# Mutating a nanobody against a DUF559 protein

The target is a DUF559 domain-containing protein from a Planctomycetia bacterium. The site is a mostly helical surface with an adjoining loop.

Target sequence: MKYSKLPRPPKSACQLARNLRNNMTESEWKLWGHIRRKQLGVRFKRQVPIGNYIVDFFALEIGLVVEVDGSQHFSEKGEQKDKIRSNFLQDYGIKIARYANLEIFENIDGVVKDLVQIVNNMRTNEKSSPKLGRI

Starting nanobody sequence: QVQLVESGGGLVQVGGSLRLSCVVSGSVSNVQYVGWYRQAPGKRREMVADIFRSGKIYYAGSVKGRFTISRDNAKKTSYLQMNNVKPEDTGVYYCRLFTEDSYWGQGTQVTVSS

Structure prediction before any mutation:
């Protein structure tokens, strides 16, 4: 299913995204090293503004956001903000895959396997022809 | 031209030890992490260990407590000390240097025999 046309980000969000691309966390760098250059079969961009939010990685082709989360998932306030953000993205038809830092650091192969499955499933739903598989 | 050359592979008995080295030649900047990966025949290349720019180190669960990664920045070398090796540790070991591009060595074979 196609996702909705995304809102135009303000200039301030675009500038922050540029700064974040130069200051990514170690877990973000590690994941980027495994998804860049269509390693999973689709092109990802990093630190992408969508409305007032900046997502870690975004595959525009299929409407997939991938995010790496720190300890903020372990507080109620962090969970509330994550839910508001997730609802915003989901309202546009964007799918979100979220992984903890420890999964990235200690089980990157499992993360990549999971993401390959997600990408393949999403590509199959968008094509009228047989699935080509990942590259 | 950046080149990574692994060495130290070979035959090792179950429960034994082996030390791998990876020497980086050429100029490279903005290294984000240095890692060791391995590939058994017919399997995907899998992560073994990483050292990040901060000095933080992470291991795959299957090697934690048995393997130790280290580096010598002056010699542009990373090391993987493999202790208490098991048959499932058999494979080709690659070092990786990630800057935004990935640089890989050609690999060194490790064979664990009982």
């Amino acid at each position: 299913m196609k996702y909705s046309k995304l809102p135009r980000p303000p200039k301030s969000a675009c500038q922050l995204a540029r700064n974040l691309r130069n200051n990514m966390t170690e877990s973000e760098w590690k994941l980027w090293g495994h998804i860049r250059r269509k390693q999973l079969g689709v092109r990802f961009k990093r630190q992408v503004p969508i409305g007032n939010y900046i997502v870690d990685f975004f595959a525009l082709e299929i409407g997939l956001v991938v995010e790496v989360d720190g300890s903020q998932h372990f507080s109620e306030k962090g969970e509330q903000k994550d839910k508001i953000r997730s609802n915003f993205l989901q309202d546009y038809g964007i799918k979100i895959a979220r992984y903890a830092n420890l999964e990235i650091f200690e089980n990157i192969d499992g993360v990549v396997k999971d993401l390959v499955q997600i990408v393949n499933n999403m590509r199959t739903n968008e094509k009228s022809s047989p699935k080509l598989g990942r590259i | 031209q950046v080149q990574l050359v692994e060495s130290g592979g070979g035959l090792v008995q179950v429960g034994g030890s082996l030390r791998l080295s990876c020497v980086v030649s050429g100029s490279v900047s903005n290294v984000q992490y240095v890692g060791w990966y391995r590939q058994a025949p017919g399997k995907r290349r899998e992560m073994v260990a990483d050292i990040f720019r901060s000095g933080k180190i992470y291991y795959a669960g299957s090697v934690k407590g048995r393997f130790t990664i280290s580096r010598d920045n002056a010699k542009k070398t990373s090391y993987l000390q493999m202790n208490n090796v098991k048959p499932e540790d058999t494979g080709v070991y690659y070092c990786r240097l990630f800057t935004e591009d990935s640089y890989w060595g050609q690999g060194t074979q490790v064979t664990v025999s009982s």

Numbering is sequential along each chain, with no antibody scheme applied. The target's helices present Glu26, Trp29, Lys30, Trp32, Gly33, His34, Phe105, Glu106, Ile108 and Asp109, and its loop adds Arg36 and Arg37.

All structures and binding changes here are computational predictions rather than observations. Each round makes one mutation in the parent, the best nanobody so far.

## Round 1: p.Ser54Thr

Problem. Does p.Ser54Thr bring about stronger predicted binding than the parent's?

Solution. No, predicted binding weakens sharply. In the parent, Ser54 of CDR2 hydrogen-bonds to target Glu26 through its backbone and side chain. The mutant cannot be placed reliably on the target. Threonine keeps a hydroxyl, so its extra methyl may be the obstacle. Ser54 stays.

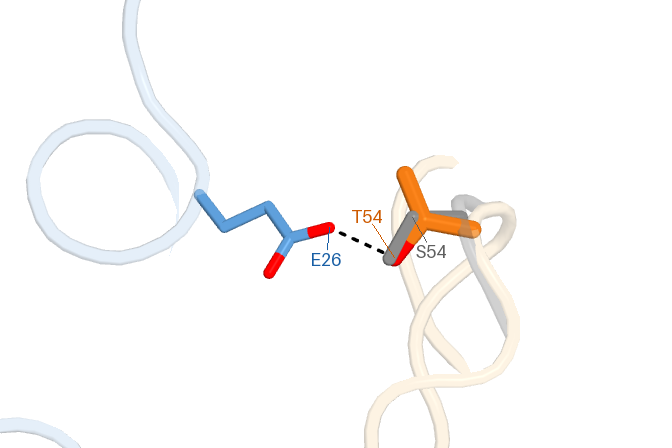
Close-up of p.Ser54Thr, with the old side chain gray, the new one orange and target Glu26 blue. Here and below, any dashes link polar atoms that lie close in one sampled model; some don't hold up in repeat predictions, and the text doesn't count them.

## Round 2: p.Tyr33Glu

Problem. Would you expect p.Tyr33Glu to push the modelled affinity up or down?

Solution. Far down. Tyr33 of CDR1 rests against target Lys30, whereas the mutant has no dependable binding geometry. Glutamate could in principle pair with lysine, but the aromatic surface apparently matters more. The mutation is dropped.

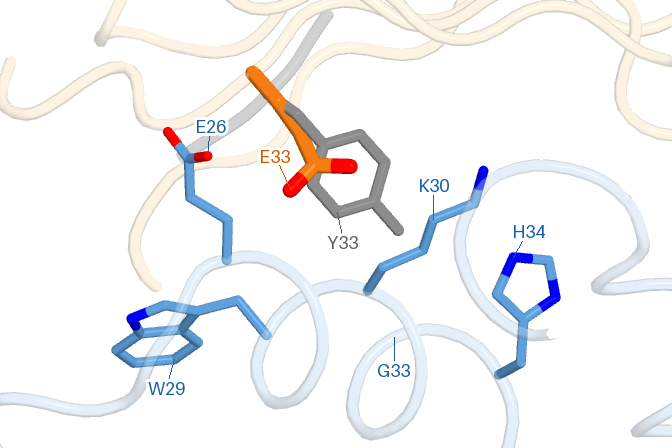
The p.Tyr33Glu variant laid onto the parent's pose, with target Glu26, Trp29, Lys30, Gly33 and His34.

## Round 3: p.Ser54Ala

Problem. What does p.Ser54Ala do to binding?

Solution. It greatly weakens predicted binding, and no convincing complex emerges. Alanine lacks the hydroxyl that bonds to target Glu26, which suggests that small size alone is insufficient. The parent stands.

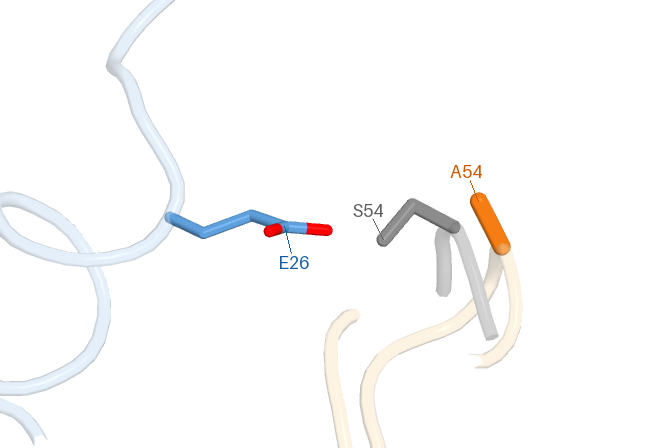
The p.Ser54Ala variant overlaid on the parent's pose, with target Glu26.

## Round 4: p.Tyr58Val

Problem. Is p.Tyr58Val predicted to strengthen binding?

Solution. No, computed binding is much weaker. Tyr58 of CDR2 lies against target Phe105, and the mutant's placement is uncertain. A short, branched valine probably cannot replace that contact between rings. Tyr58 is retained.

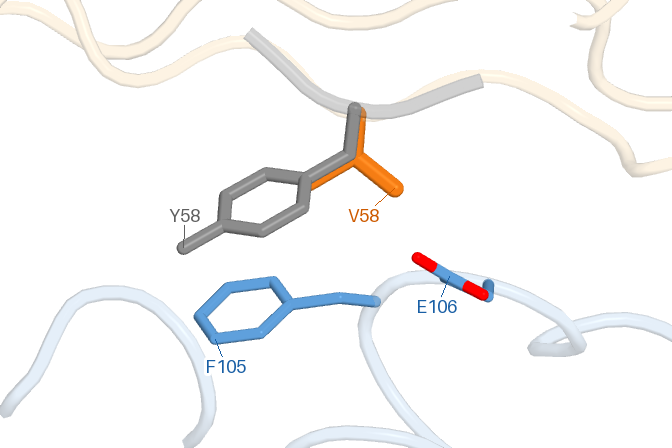
Close-up of p.Tyr58Val with target Phe105 and Glu106.

## Round 5: p.Asp50Asn

Problem. In your view, does p.Asp50Asn raise or lower predicted affinity?

Solution. It lowers it steeply. Asp50 of CDR2 forms a salt bridge with target Lys30, while the mutant finds no reliable pose. Asparagine is similar in size but neutral, so the charge seems important. Asp50 stays.

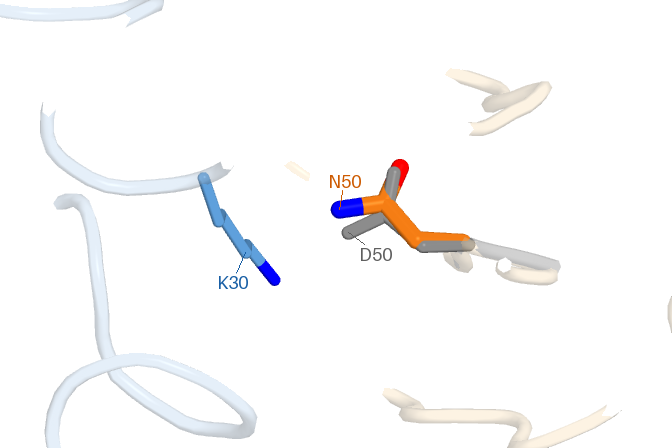
The p.Asp50Asn variant laid onto the parent's pose, with target Lys30.

## Round 6: p.Ser54Glu

Problem. How does p.Ser54Glu affect binding?

Solution. Modelled binding becomes far weaker, with no trustworthy structure to inspect. Replacing the hydroxyl that bonds to target Glu26 with a larger, negative group plausibly brings both crowding and repulsion. The parent is unchanged.

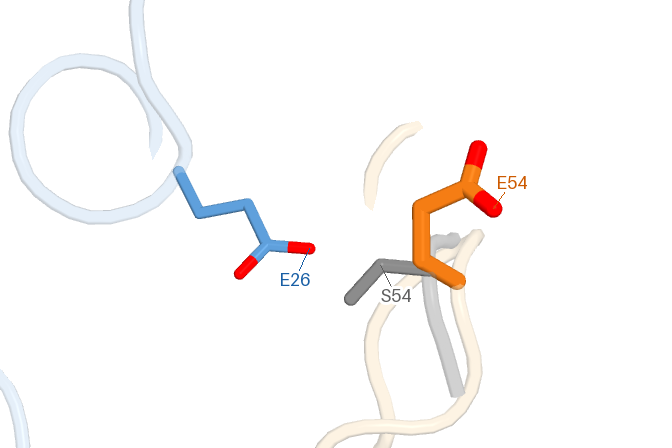
Close-up of p.Ser54Glu with target Glu26.

## Round 7: p.Arg96Glu

Problem. Does p.Arg96Glu give stronger predicted binding than the parent has?

Solution. No; predicted binding roughly matches the parent's. Arg96 of CDR3 hydrogen-bonds to the backbone of target Gly33, whereas Glu96 only grazes target Lys30. That lysine also gains a hydrogen bond from binder Tyr37 and packing from binder Asp50, which may offset the loss. The mutation is not carried forward.

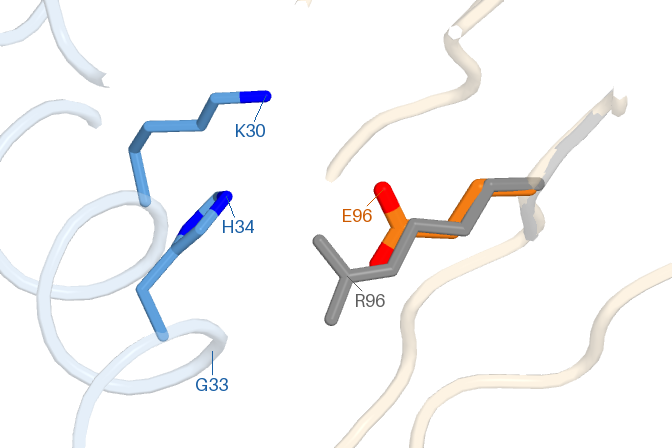
Close-up of p.Arg96Glu with target Lys30, Gly33 and His34.

## Round 8: p.Phe98Tyr

Problem. Does p.Phe98Tyr move the computed affinity up or down?

Solution. Down, by a large margin. Phe98 of CDR3 nestles among target Trp29, Trp32, Gly33 and Arg36. The mutant yields no credible complex, perhaps because this snug patch cannot accommodate an added hydroxyl. Phe98 remains.

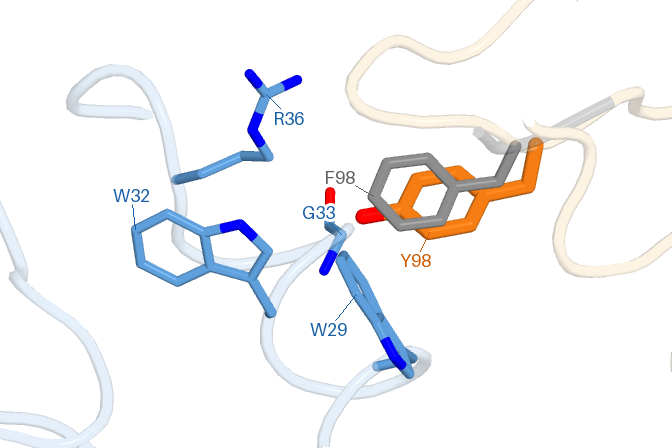
Close-up of p.Phe98Tyr with target Trp29, Trp32, Gly33 and Arg36.

## Round 9: p.Asp101Asn

Problem. What does p.Asp101Asn do to binding?

Solution. It severely weakens predicted binding and leaves the pose unresolved. Asp101 of CDR3 forms salt bridges with target Arg36 and Arg37, and a neutral amide is presumably a poor substitute beside this positive loop. The mutation is discarded.

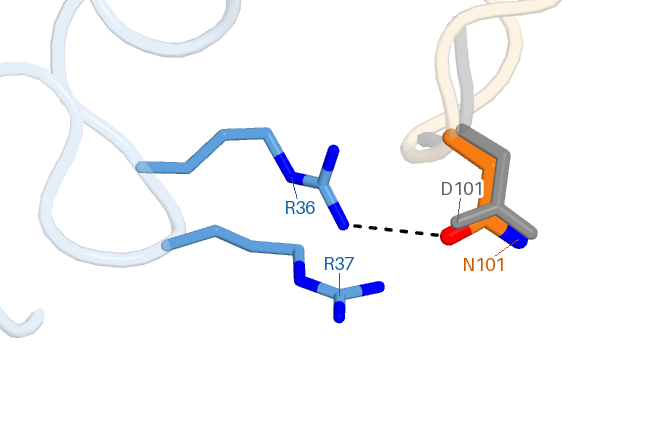
Close-up of p.Asp101Asn with target Arg36 and Arg37.

## Round 10: p.Ser54Ile

Problem. Is binding expected to be stronger with p.Ser54Ile?

Solution. No, it is predicted to be far weaker, and the mutant cannot be positioned with confidence. Isoleucine adds branching and removes the hydroxyl facing target Glu26. Together with threonine, alanine and glutamate, it suggests that this position needs both small size and a hydrogen-bond donor. Ser54 stays.

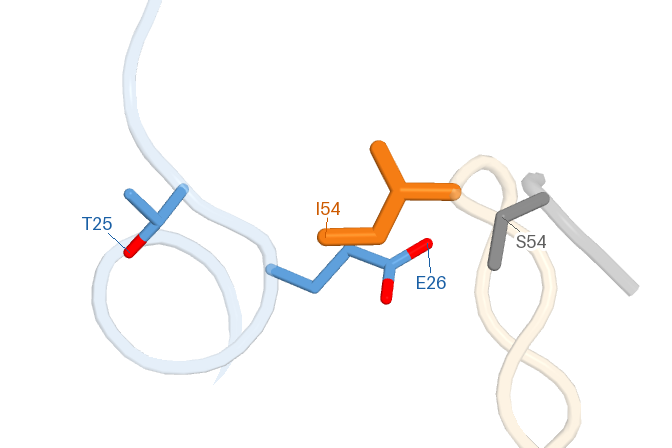
The p.Ser54Ile variant overlaid on the parent's pose, with target Thr25 and Glu26.

## Round 11: p.Tyr59Arg

Problem. Would you say p.Tyr59Arg pushes predicted affinity up or down?

Solution. Up. At this CDR2 position, tyrosine and arginine alike only brush target Glu106, and binder Ser54 loses its backbone hydrogen bond to target Glu26. The contacts do not explain the gain, although longer-range attraction to Glu106 is conceivable. This variant becomes the parent.

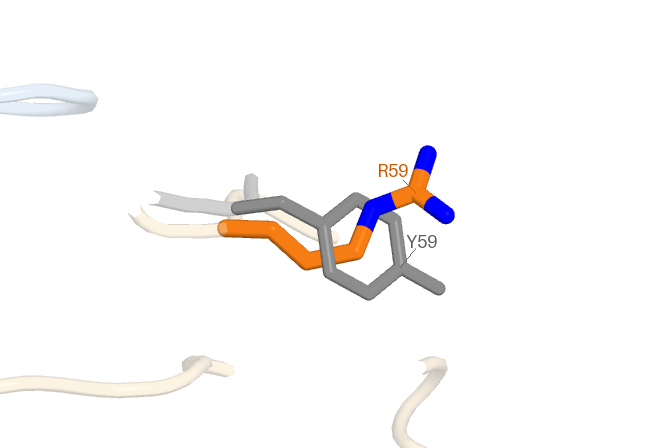
Close-up of p.Tyr59Arg, with no target residue near enough to be drawn.

## Round 12: p.Phe52Tyr

Problem. What effect does p.Phe52Tyr have on binding?

Solution. Predicted binding falls sharply. Phe52 of CDR2 sits against target Glu26, Lys30 and Phe105, but the mutant has no well-defined pose. The extra hydroxyl may crowd these neighbours or be costly to bury. The parent keeps Phe52.

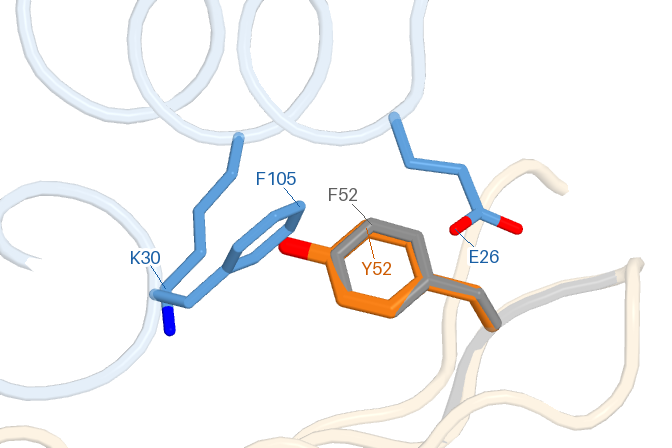
The p.Phe52Tyr variant laid onto the parent's pose, with target Glu26, Lys30 and Phe105.

## Round 13: p.Arg96Lys

Problem. Does p.Arg96Lys improve on the parent's modelled binding?

Solution. No, modelled binding weakens. The hydrogen bond to the backbone of target Gly33 gives way to glancing contact with Gly33 and His34. Yet glutamate lost that bond without a penalty in an earlier parent, so neither the bond nor the charge alone explains the result. Lysine may simply lack glutamate's compensating gains. Arg96 stays.

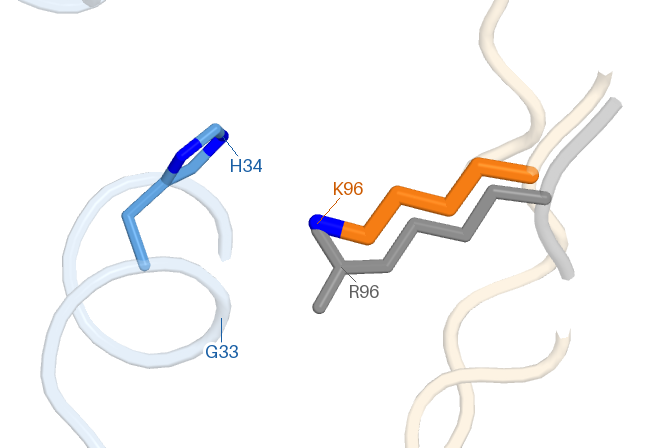
Close-up of p.Arg96Lys with target Gly33 and His34.

## Round 14: p.Ser102Asp

Problem. Which way does p.Ser102Asp push the computed affinity?

Solution. Up. Ser102 of CDR3 hardly reaches target Arg36, whereas aspartate packs against it and forms a salt bridge, the likely source of the gain.

Nearby contacts shift too. Backbone hydrogen bonds appear from binder Thr99 to target Arg36 and from binder Glu100 to target Arg37. In exchange, Glu100 loses its packing against target Trp29 and a salt bridge with target Arg46. Binder Asp101 gives up its bridge to Arg36, and binder Arg96 now lies near that like charge. Asp102 joins Arg59 in the parent.

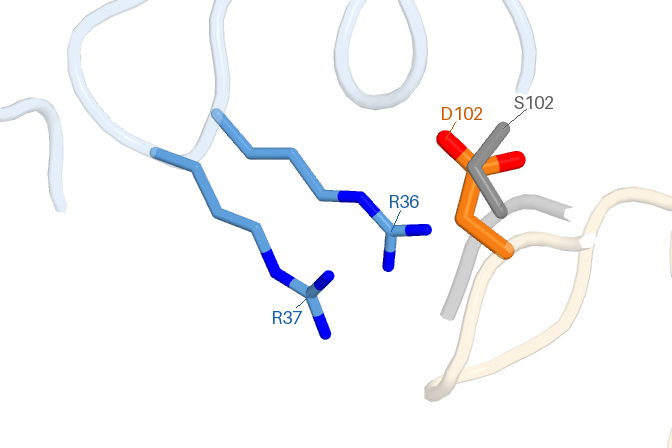
Close-up of p.Ser102Asp with target Arg36 and Arg37.

## Round 15: p.Lys56Asn

Problem. What does p.Lys56Asn do to binding?

Solution. It strengthens predicted binding. Despite their opposite charges, Lys56 of CDR2 scarcely meets target Glu26. Asparagine both packs against it and hydrogen-bonds to it, suggesting that the shorter amide fits better.

Elsewhere, binder Tyr58 gains a hydrogen bond to Glu26, binder Met47 settles against target Lys30, and the backbones of binder Gly61 and target Glu106 hydrogen-bond. Binder Phe52 loses its packing with target Phe105. The mutation is kept.

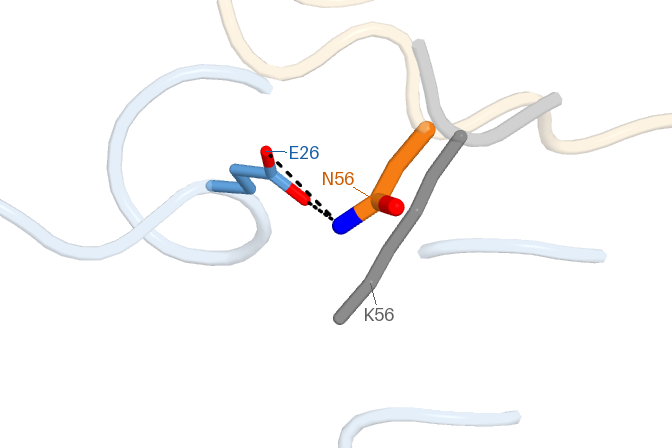
Close-up of p.Lys56Asn with target Glu26.

## The resulting design

The best design combines p.Lys56Asn, p.Tyr59Arg and p.Ser102Asp. It is predicted to bind far better than the starting nanobody, and its interface is modelled with confidence.

Final sequence: QVQLVESGGGLVQVGGSLRLSCVVSGSVSNVQYVGWYRQAPGKRREMVADIFRSGNIYRAGSVKGRFTISRDNAKKTSYLQMNNVKPEDTGVYYCRLFTEDDYWGQGTQVTVSS

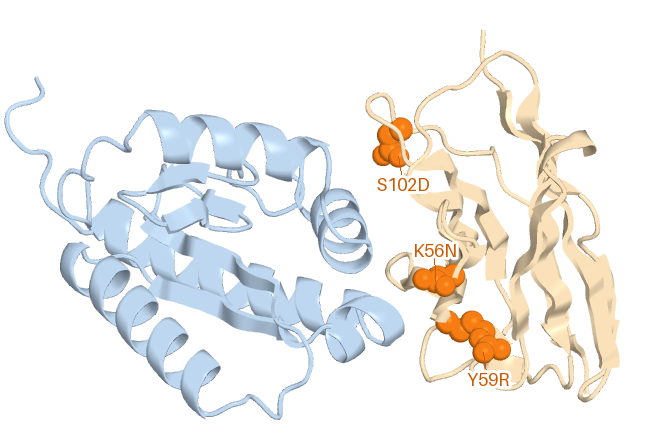
The whole final complex, with the target pale blue, the binder pale orange and the side chains that differ from the start as orange spheres.

## What this target wants from a binder

The predictions favor neutral hydrogen-bond donors around target Glu26, supplied by binder Ser54, Asn56 and Tyr58. They favor acids opposite the target's positive residues: Asp50 for target Lys30, and Asp102 for target Arg36. Binder Asp101 mattered in the starting design, though it is not a prominent contact in the final one. Arginine is preferred to tyrosine at binder position 59, for unclear reasons.

Binder aromatics supply much of the packing: Tyr33 and Phe52 against target Lys30, Tyr58 against target Phe105, and Phe98 against target Trp29 and Trp32.

In the binder, the predictions argue against adding hydroxyls to Phe52 or Phe98, removing the rings of Tyr33 or Tyr58, neutralizing Asp50 or Asp101, replacing Ser54, or treating lysine as equivalent to Arg96.